# Designing a minibinder for a hemin receptor

The target is a hemin receptor from unclassified Betaproteobacteria.

Target sequence: MTPEQIDLVQRTWRAVLPVGDTAAELFYGKLFSLDPEVRRLFKNDMVDQGRNLTAMISVAVGALAKPERIRLAVRQLGERHAAYGVERRHFELVGVALIWTLEKCLGEAFTPDVKDAWRATYVFLTEAMLIGA

Starting binder: SFEEFKEEFKGKSDDELSEARKEMSEEQKEEAREEVEGDEELSEEEKKEQAAINFAFKNMIGMFKWIAFMASR

The two are predicted to dock like this:
């Protein structure tokens, strides 16, 4: 990822945060429309899960400029936390829901450059999780 | 492995799965704190930041495993 892409992601995520509860609702709604069985996992605590999701994304986005911090975190994952056996379609399903949500929250600010930066972020983070095993 | 994950949670009710997910998240958070606790190269503020990053990666992987498990039922 380039410094410009990292800046775009960090700036646009900062713009989404004031509507973070709405963003989380959009994300899980889209995710559940793509795979209804996933809904059963979250039915009793969606507000808390939405806030946990936005907090998790905030930490990951903030770390993009700190590659040594990411390397340390990935080193601690080990085989136990590896995503071995998780199919590509599940990573793609989550990615589709994320990009769709950002487009809805950002509207005209979701330019092609912003979309490309978020796709690059998603690929970087998912590859880090797979390699960290 | 993901196969061991599937075998462990096979046959659990929706309520049991929801509780297992919460318990796993709390275990990940504690694990992340312990990983930085003894690192003399990090200030206290750096330890808090690094623990948050460690937890975020564990939690993201956990989310993918749970989604894949539910989709595979």
């Amino acid at each position: 990822m380039t410094p410009e892409q990292i800046d775009l992601v960090q700036r646009t995520w900062r713009a989404v945060l004031p509507v973070g509860d709405t963003a989380a609702e959009l994300f899980y709604g889209k995710l559940f429309s793509l795979d209804p069985e996933v809904r059963r996992l979250f039915k009793n605590d969606m507000v808390d899960q939405g806030r946990n999701l936005t907090a998790m994304i905030s930490v990951a986005v903030g770390a993009l400029a700190k590659p040594e911090r990411i390397r340390l975190a990935v080193r601690q994952l080990g085989e136990r936390h590896a995503a071995y056996g998780v199919e590509r379609r599940h990573f793609e399903l989550v990615g589709v829901a994320l990009i769709w949500t950002l487009e809805k929250c950002l509207g005209e600010a979701f330019t092609p450059d912003v979309k490309d930066a978020w796709r690059a972020t998603y690929v970087f983070l998912t590859e880090a999780m797979l390699i960290g095993a | 492995s993901f196969e061991e994950f599937k075998e462990e949670f096979k046959g659990k009710s929706d309520d049991e799965l929801s509780e297992a997910r919460k318990e796993m998240s709390e275990e990940q958070k504690e694990e992340a704190r312990e990983e930085v606790e003894g690192d003399e190269e990090l200030s206290e503020e750096e330890k808090k930041e690094q623990a948050a990053i460690n937890f975020a990666f564990k939690n993201m992987i956990g989310m993918f495993k749970w989604i894949a498990f539910m989709a595979s039922r």

All structures and shifts in binding described here are computed predictions, not measurements.

## The binder's third helix and its neighbors

What does Lys65→Arg + Ile67→Val + Ala71→Ile do to the starting binder? Predicted affinity falls, so the start remains the reference, the design to beat. Ile67 rests against target Leu31, Val38 and Val94, whereas the shorter valine reaches only Val38. Arg65 moves a hydrogen bond from the target's Ala82 backbone to Tyr84, and Ile71 merely grazes the surface. Lost nonpolar contact may contribute.

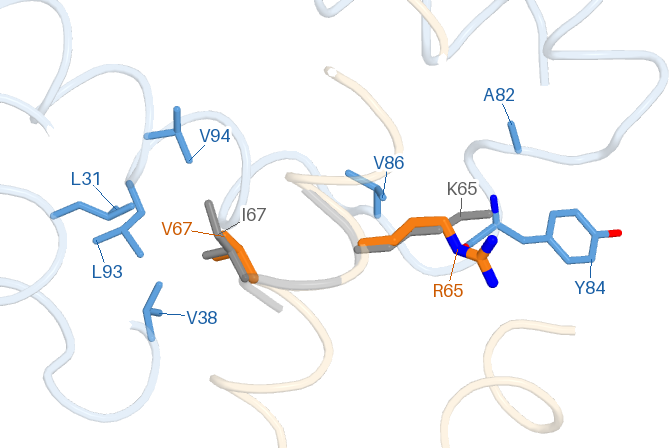
Lys65→Arg + Ile67→Val near target Val38, Ala82 and Tyr84, with old side chains gray, new ones orange and target residues blue. Each close-up shows one of several predicted models, with close polar atoms joined by dashes; the text follows the consensus of the predictions, so the two can differ.

How does Arg21→Glu + Ala52→Ser + Ile67→His fare? It is expected to hurt badly, and the binder cannot be placed reliably. Arg21 pairs with target Asp45, which glutamate could repel, while the other changes put polar groups against greasy surface.

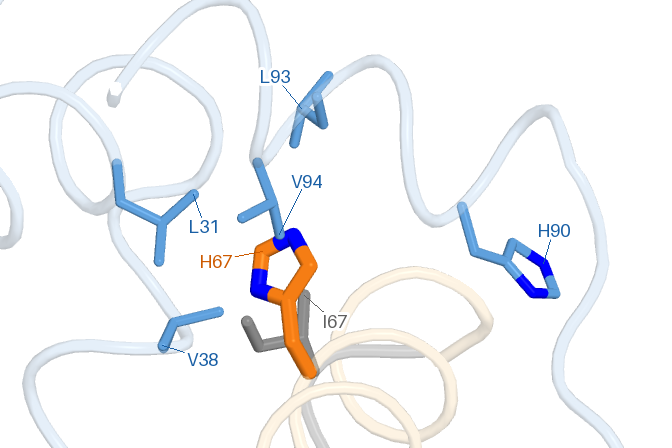
Ile67→His with target Leu31, Val38 and Val94.

What about Phe64→Ile alone? Predicted affinity rises, and this candidate becomes the reference. Isoleucine keeps target Phe91 and Val94, gives up Tyr122, Thr126 and Met129, and adds His90. A compact, branched side chain may fit here more comfortably than a ring.

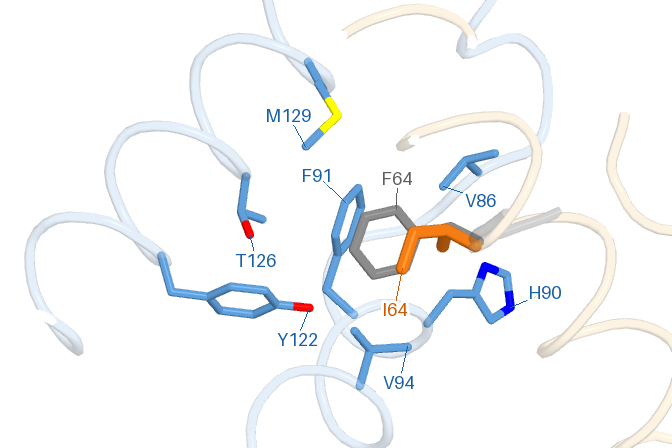
Phe64→Ile among target His90, Phe91, Val94 and Tyr122.

Does Leu17→Phe + Glu31→His + Ala56→Lys help? Predicted affinity drops steeply, with no dependable model of the complex. Possible causes include losing Glu31's salt bridge to target Arg80 and placing lysine's charge beside target Val59.

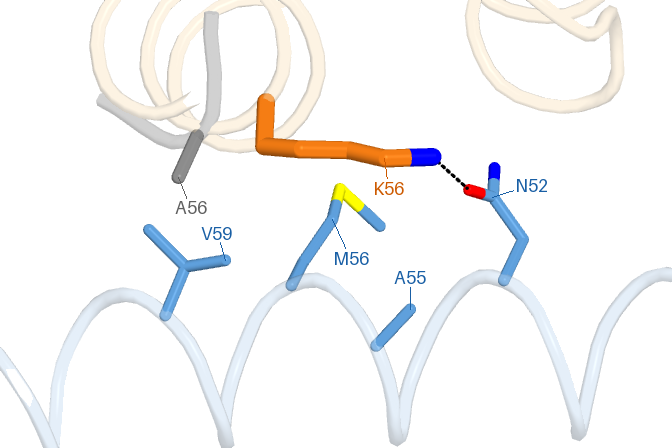
Ala56→Lys beside target Met56 and Val59.

What happens with Ile61→Ala? It is predicted to be strongly deleterious. Isoleucine spans target Ala82, Ala83, Val86, Phe91 and Met129, while alanine touches Leu77 and Tyr84 instead. In this reference, at least, the smaller residue probably leaves a hollow underfilled.

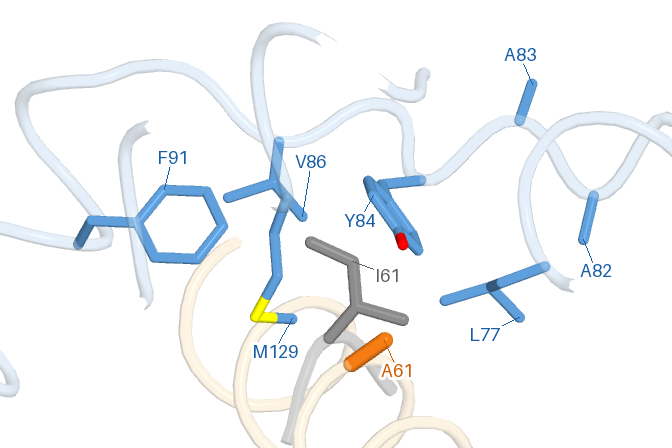
Ile61→Ala with target Leu77, Ala83, Phe91 and Met129.

And Ile53→Leu? Predicted affinity falls sharply. Ile53 nestles against target Val59, Ala63 and Arg69, but with leucine the binder's placement becomes uncertain. Since both side chains are equally large, the site appears sensitive to shape.

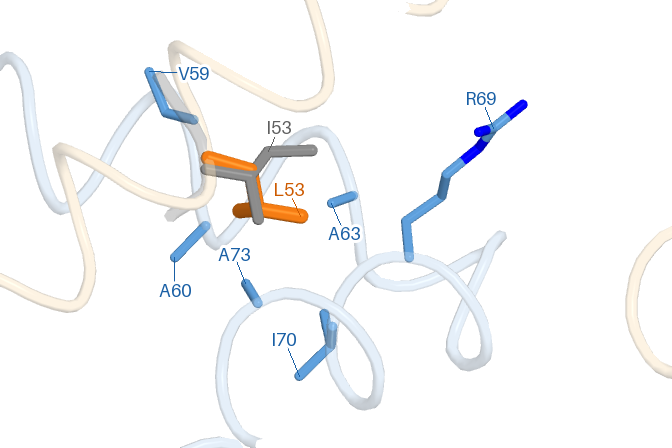
Ile53→Leu near target Val59, Ala63 and Arg69.

## The charged rim

Where does Gln28→Asn + Met63→Gln + Ala71→Arg lead? It is predicted to be beneficial, and all three changes carry forward. Ala71 hardly reaches target Asp35, whereas arginine forms a salt bridge with it and lies along Leu93. Gln63 gives up methionine's contact with target Met56, and binder position 28 has no lasting partner either way. The new charge pair is a plausible contributor, though this candidate does not isolate it.

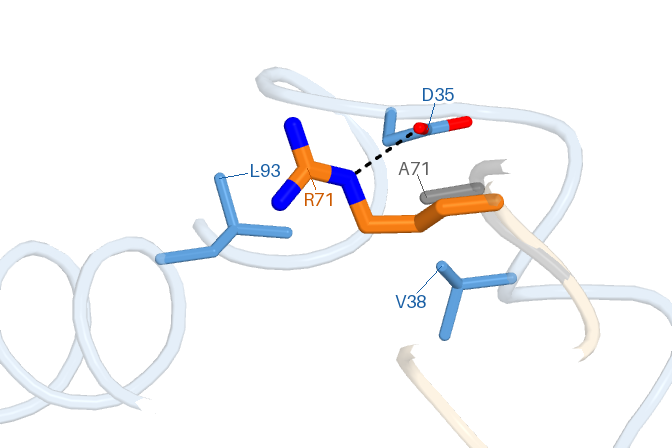
Ala71→Arg with target Asp35, Val38 and Leu93.

Can Asp14→Ser + Lys22→Asn + Glu31→Trp improve on that? It is expected to hurt. Salt bridges to target Arg40 and Arg80 give way to a serine hydrogen bond with Arg40 and a tryptophan lying across Gln76, Leu77 and Arg80. Binder position 22 stays peripheral. These target arginines may prefer acidic partners.

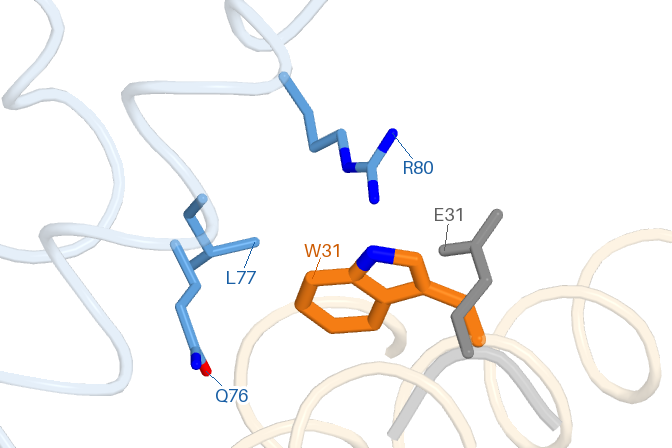
Glu31→Trp beside target Gln76, Leu77 and Arg80.

## The hydrophobic center

What comes of Ile53→Phe + Asn54→Trp + Met60→Phe? Predicted affinity falls a long way. Phe53 reaches target Ile70 and Ala73, Trp54 stays on Ala73, and Phe60 adds Phe91 and Tyr122, but binder Glu31 loses target Arg80. The rings may be too bulky for the binder to settle as before.

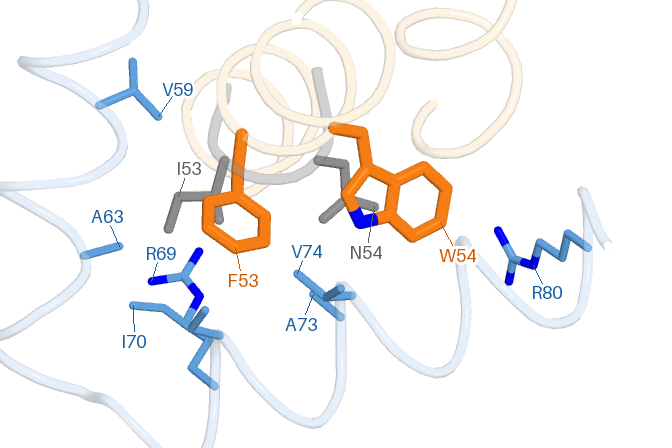
Ile53→Phe + Asn54→Trp near target Val59, Ile70 and Ala73.

How about Ser1→Ala + Ile64→Met + Ala68→Val? The model predicts a large loss of affinity. All three positions keep their partners, and Met64 adds target Val86. Elsewhere, binder Phe57 loses target Leu77 and binder Asp15 its salt bridge to Lys43, but the contacts do not clearly explain so big a fall.

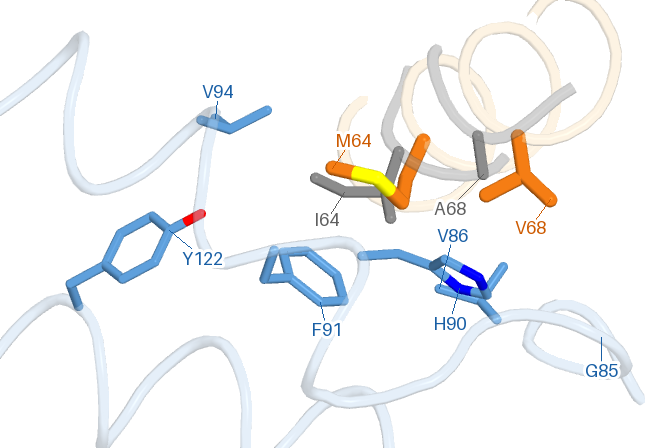
Ile64→Met + Ala68→Val with target Val86, His90 and Phe91.

What is the effect of Ala56→Val + Ile61→Ala + Trp66→Phe? Predicted affinity rises, making this the new reference. Val56 covers target Met56 as well as Val59, Ala61 retains Ala83 and Met129, and Phe66 stays on Leu41. Ile61→Ala alone is predicted to be very costly in an earlier reference, so context evidently matters. Perhaps extra bulk at 56 lets the helix sit differently.

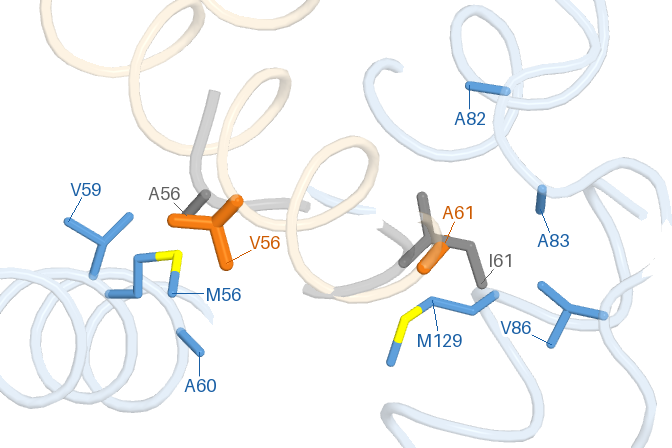
Ile61→Ala + Ala56→Val among target Met56, Val59, Ala83 and Met129.

## The flanks of the center

Does Arg21→Met + Glu35→Gln + Ala52→Leu do any better? It is predicted to be deleterious. Met21 still touches target Leu41 and Phe42 but lacks arginine's hydrogen bonds to the Leu41 backbone and Gln49. Gln35 trades a salt bridge with target Arg80 for a hydrogen bond to Gln76's backbone, and Leu52 remains on Val59. The lost polar interactions may be responsible.

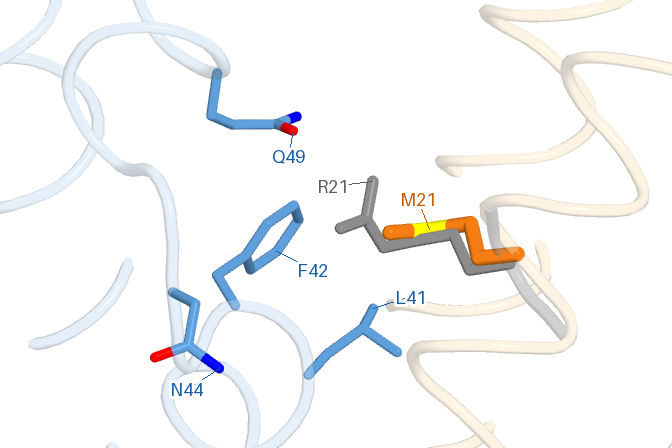
Arg21→Met near target Leu41, Phe42 and Gln49.

What follows from Phe55→Gly + Gln63→Glu + Lys65→Ala? The predicted effect is roughly neutral, and the reference stands. Gly55 leaves target Met56, Ala65 loses hydrogen bonds to the target backbone at Ala82 and Tyr84, and Glu63 stays marginal. New contacts from binder Phe5, Met24 and Asn28 to Tyr84 may compensate.

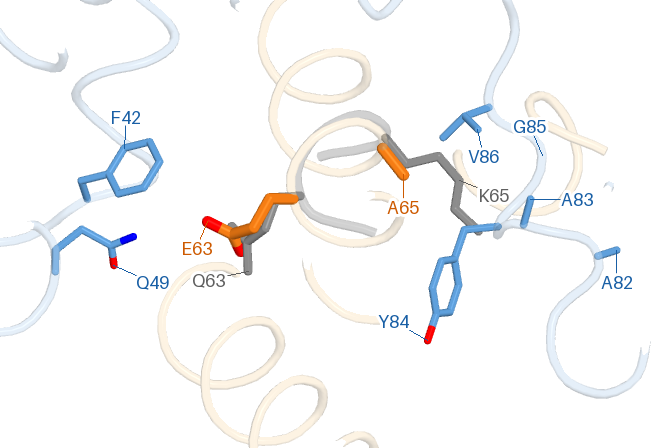
Lys65→Ala + Gln63→Glu with target Phe42, Ala82 and Tyr84.

How does Leu42→Asp + Ala52→Lys + Ala61→Ile compare? It is expected to hurt considerably. Ile61 touches the same target residues as alanine, Ala83 and Met129, while Asp42 loses a faint contact with target Arg69. Lys52 only skims target Val59, where alanine sits snugly, suggesting that a long, charged side chain suits that patch poorly.

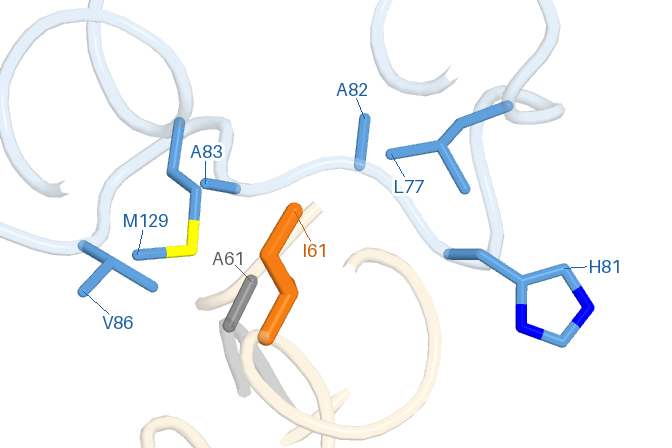
Ala61→Ile beside target Ala83 and Met129.

## The target's Asp35 to Leu41 stretch

What does Met70→Ser do on its own? Predicted affinity falls. Methionine lies across target Arg40 and Leu41, but serine reaches only Leu41, and binder Arg73 loses its salt bridge to target Glu37. A long, flexible nonpolar side chain seems to cover this edge better.

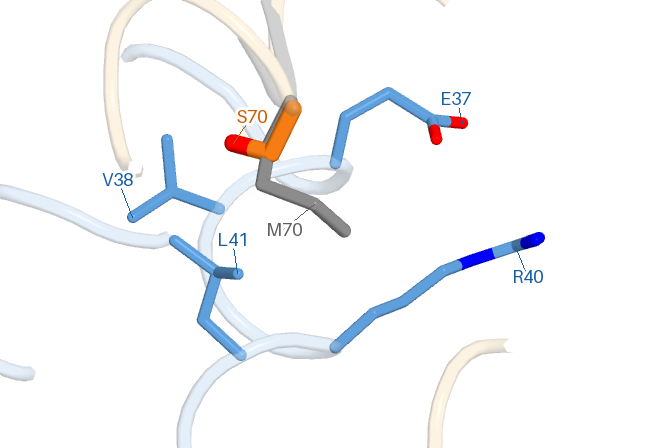
Met70→Ser with target Glu37, Arg40 and Leu41.

And Arg71→Gln? This change is predicted to be deleterious. Arginine bridges to target Asp35 and leans on Val38 and Leu93, whereas glutamine only brushes Asp35 and Leu93. Made alone, the change supports a role for arginine's charge and reach.

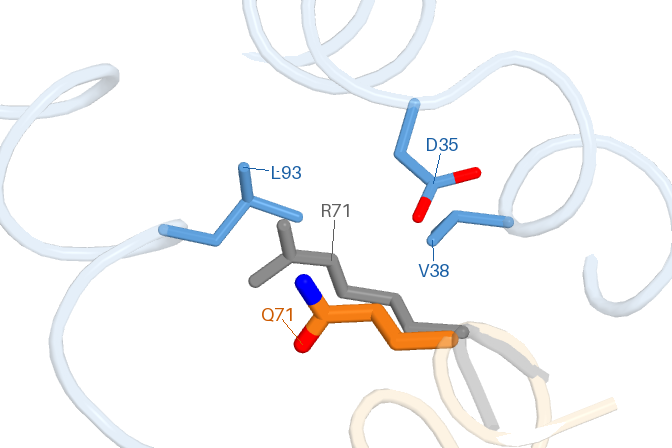
Arg71→Gln near target Asp35, Val38 and Leu93.

Is Glu31→Gln + Glu35→Asn + Met70→His an improvement? Predicted affinity plunges, and no trustworthy binding arrangement emerges. The candidate neutralizes acids facing target Arg80 and removes methionine from target Arg40 and Leu41, either of which could matter.

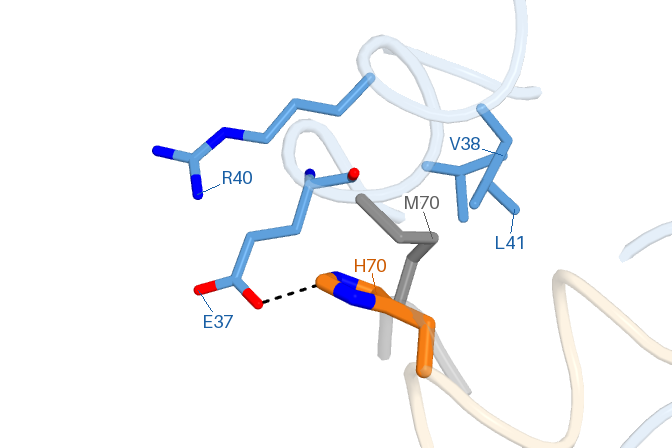
Met70→His beside target Arg40 and Leu41.

## What this target wants from a binder

The best design carries Gln28→Asn + Ala56→Val + Ile61→Ala + Met63→Gln + Phe64→Ile + Trp66→Phe + Ala71→Arg, and its predicted affinity is far above the starting binder's.

Final sequence: SFEEFKEEFKGKSDDELSEARKEMSEENKEEAREEVEGDEELSEEEKKEQAAINFVFKNMAGQIKFIAFMRSR

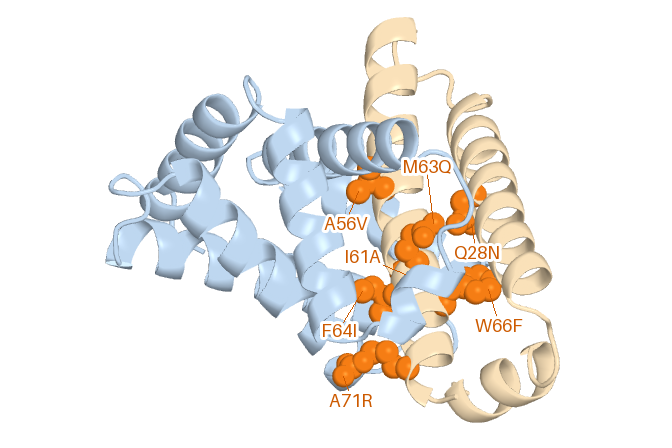
The final complex, with the target pale blue, the binder pale orange and changed side chains as orange spheres.

The predictions favor a helix with a closely fitted nonpolar face. Binder Ile53 sits by target Ala63 and Arg69, Val56 by Met56 and Val59, and Ile64 by His90, Phe91 and Val94, while binder Phe57 and Met60 both reach target Met129. Single changes support isoleucine over leucine at 53, isoleucine over phenylalanine at 64, and methionine over serine at 70. The preferred size at 61 appears to depend on the rest of the binder.

Around that face, the predictions favor complementary charges and hydrogen bonds. The clearest case is binder Arg71 against target Asp35. Grouped changes also point toward keeping binder Arg21 by target Leu41 and Gln49, Asp14 opposite target Arg40, and Glu31 and Glu35 opposite target Arg80. With the same caution, the predictions argue against lysine beside target Val59, a smaller or polar residue at binder position 67, and crowding the center with several new aromatic rings.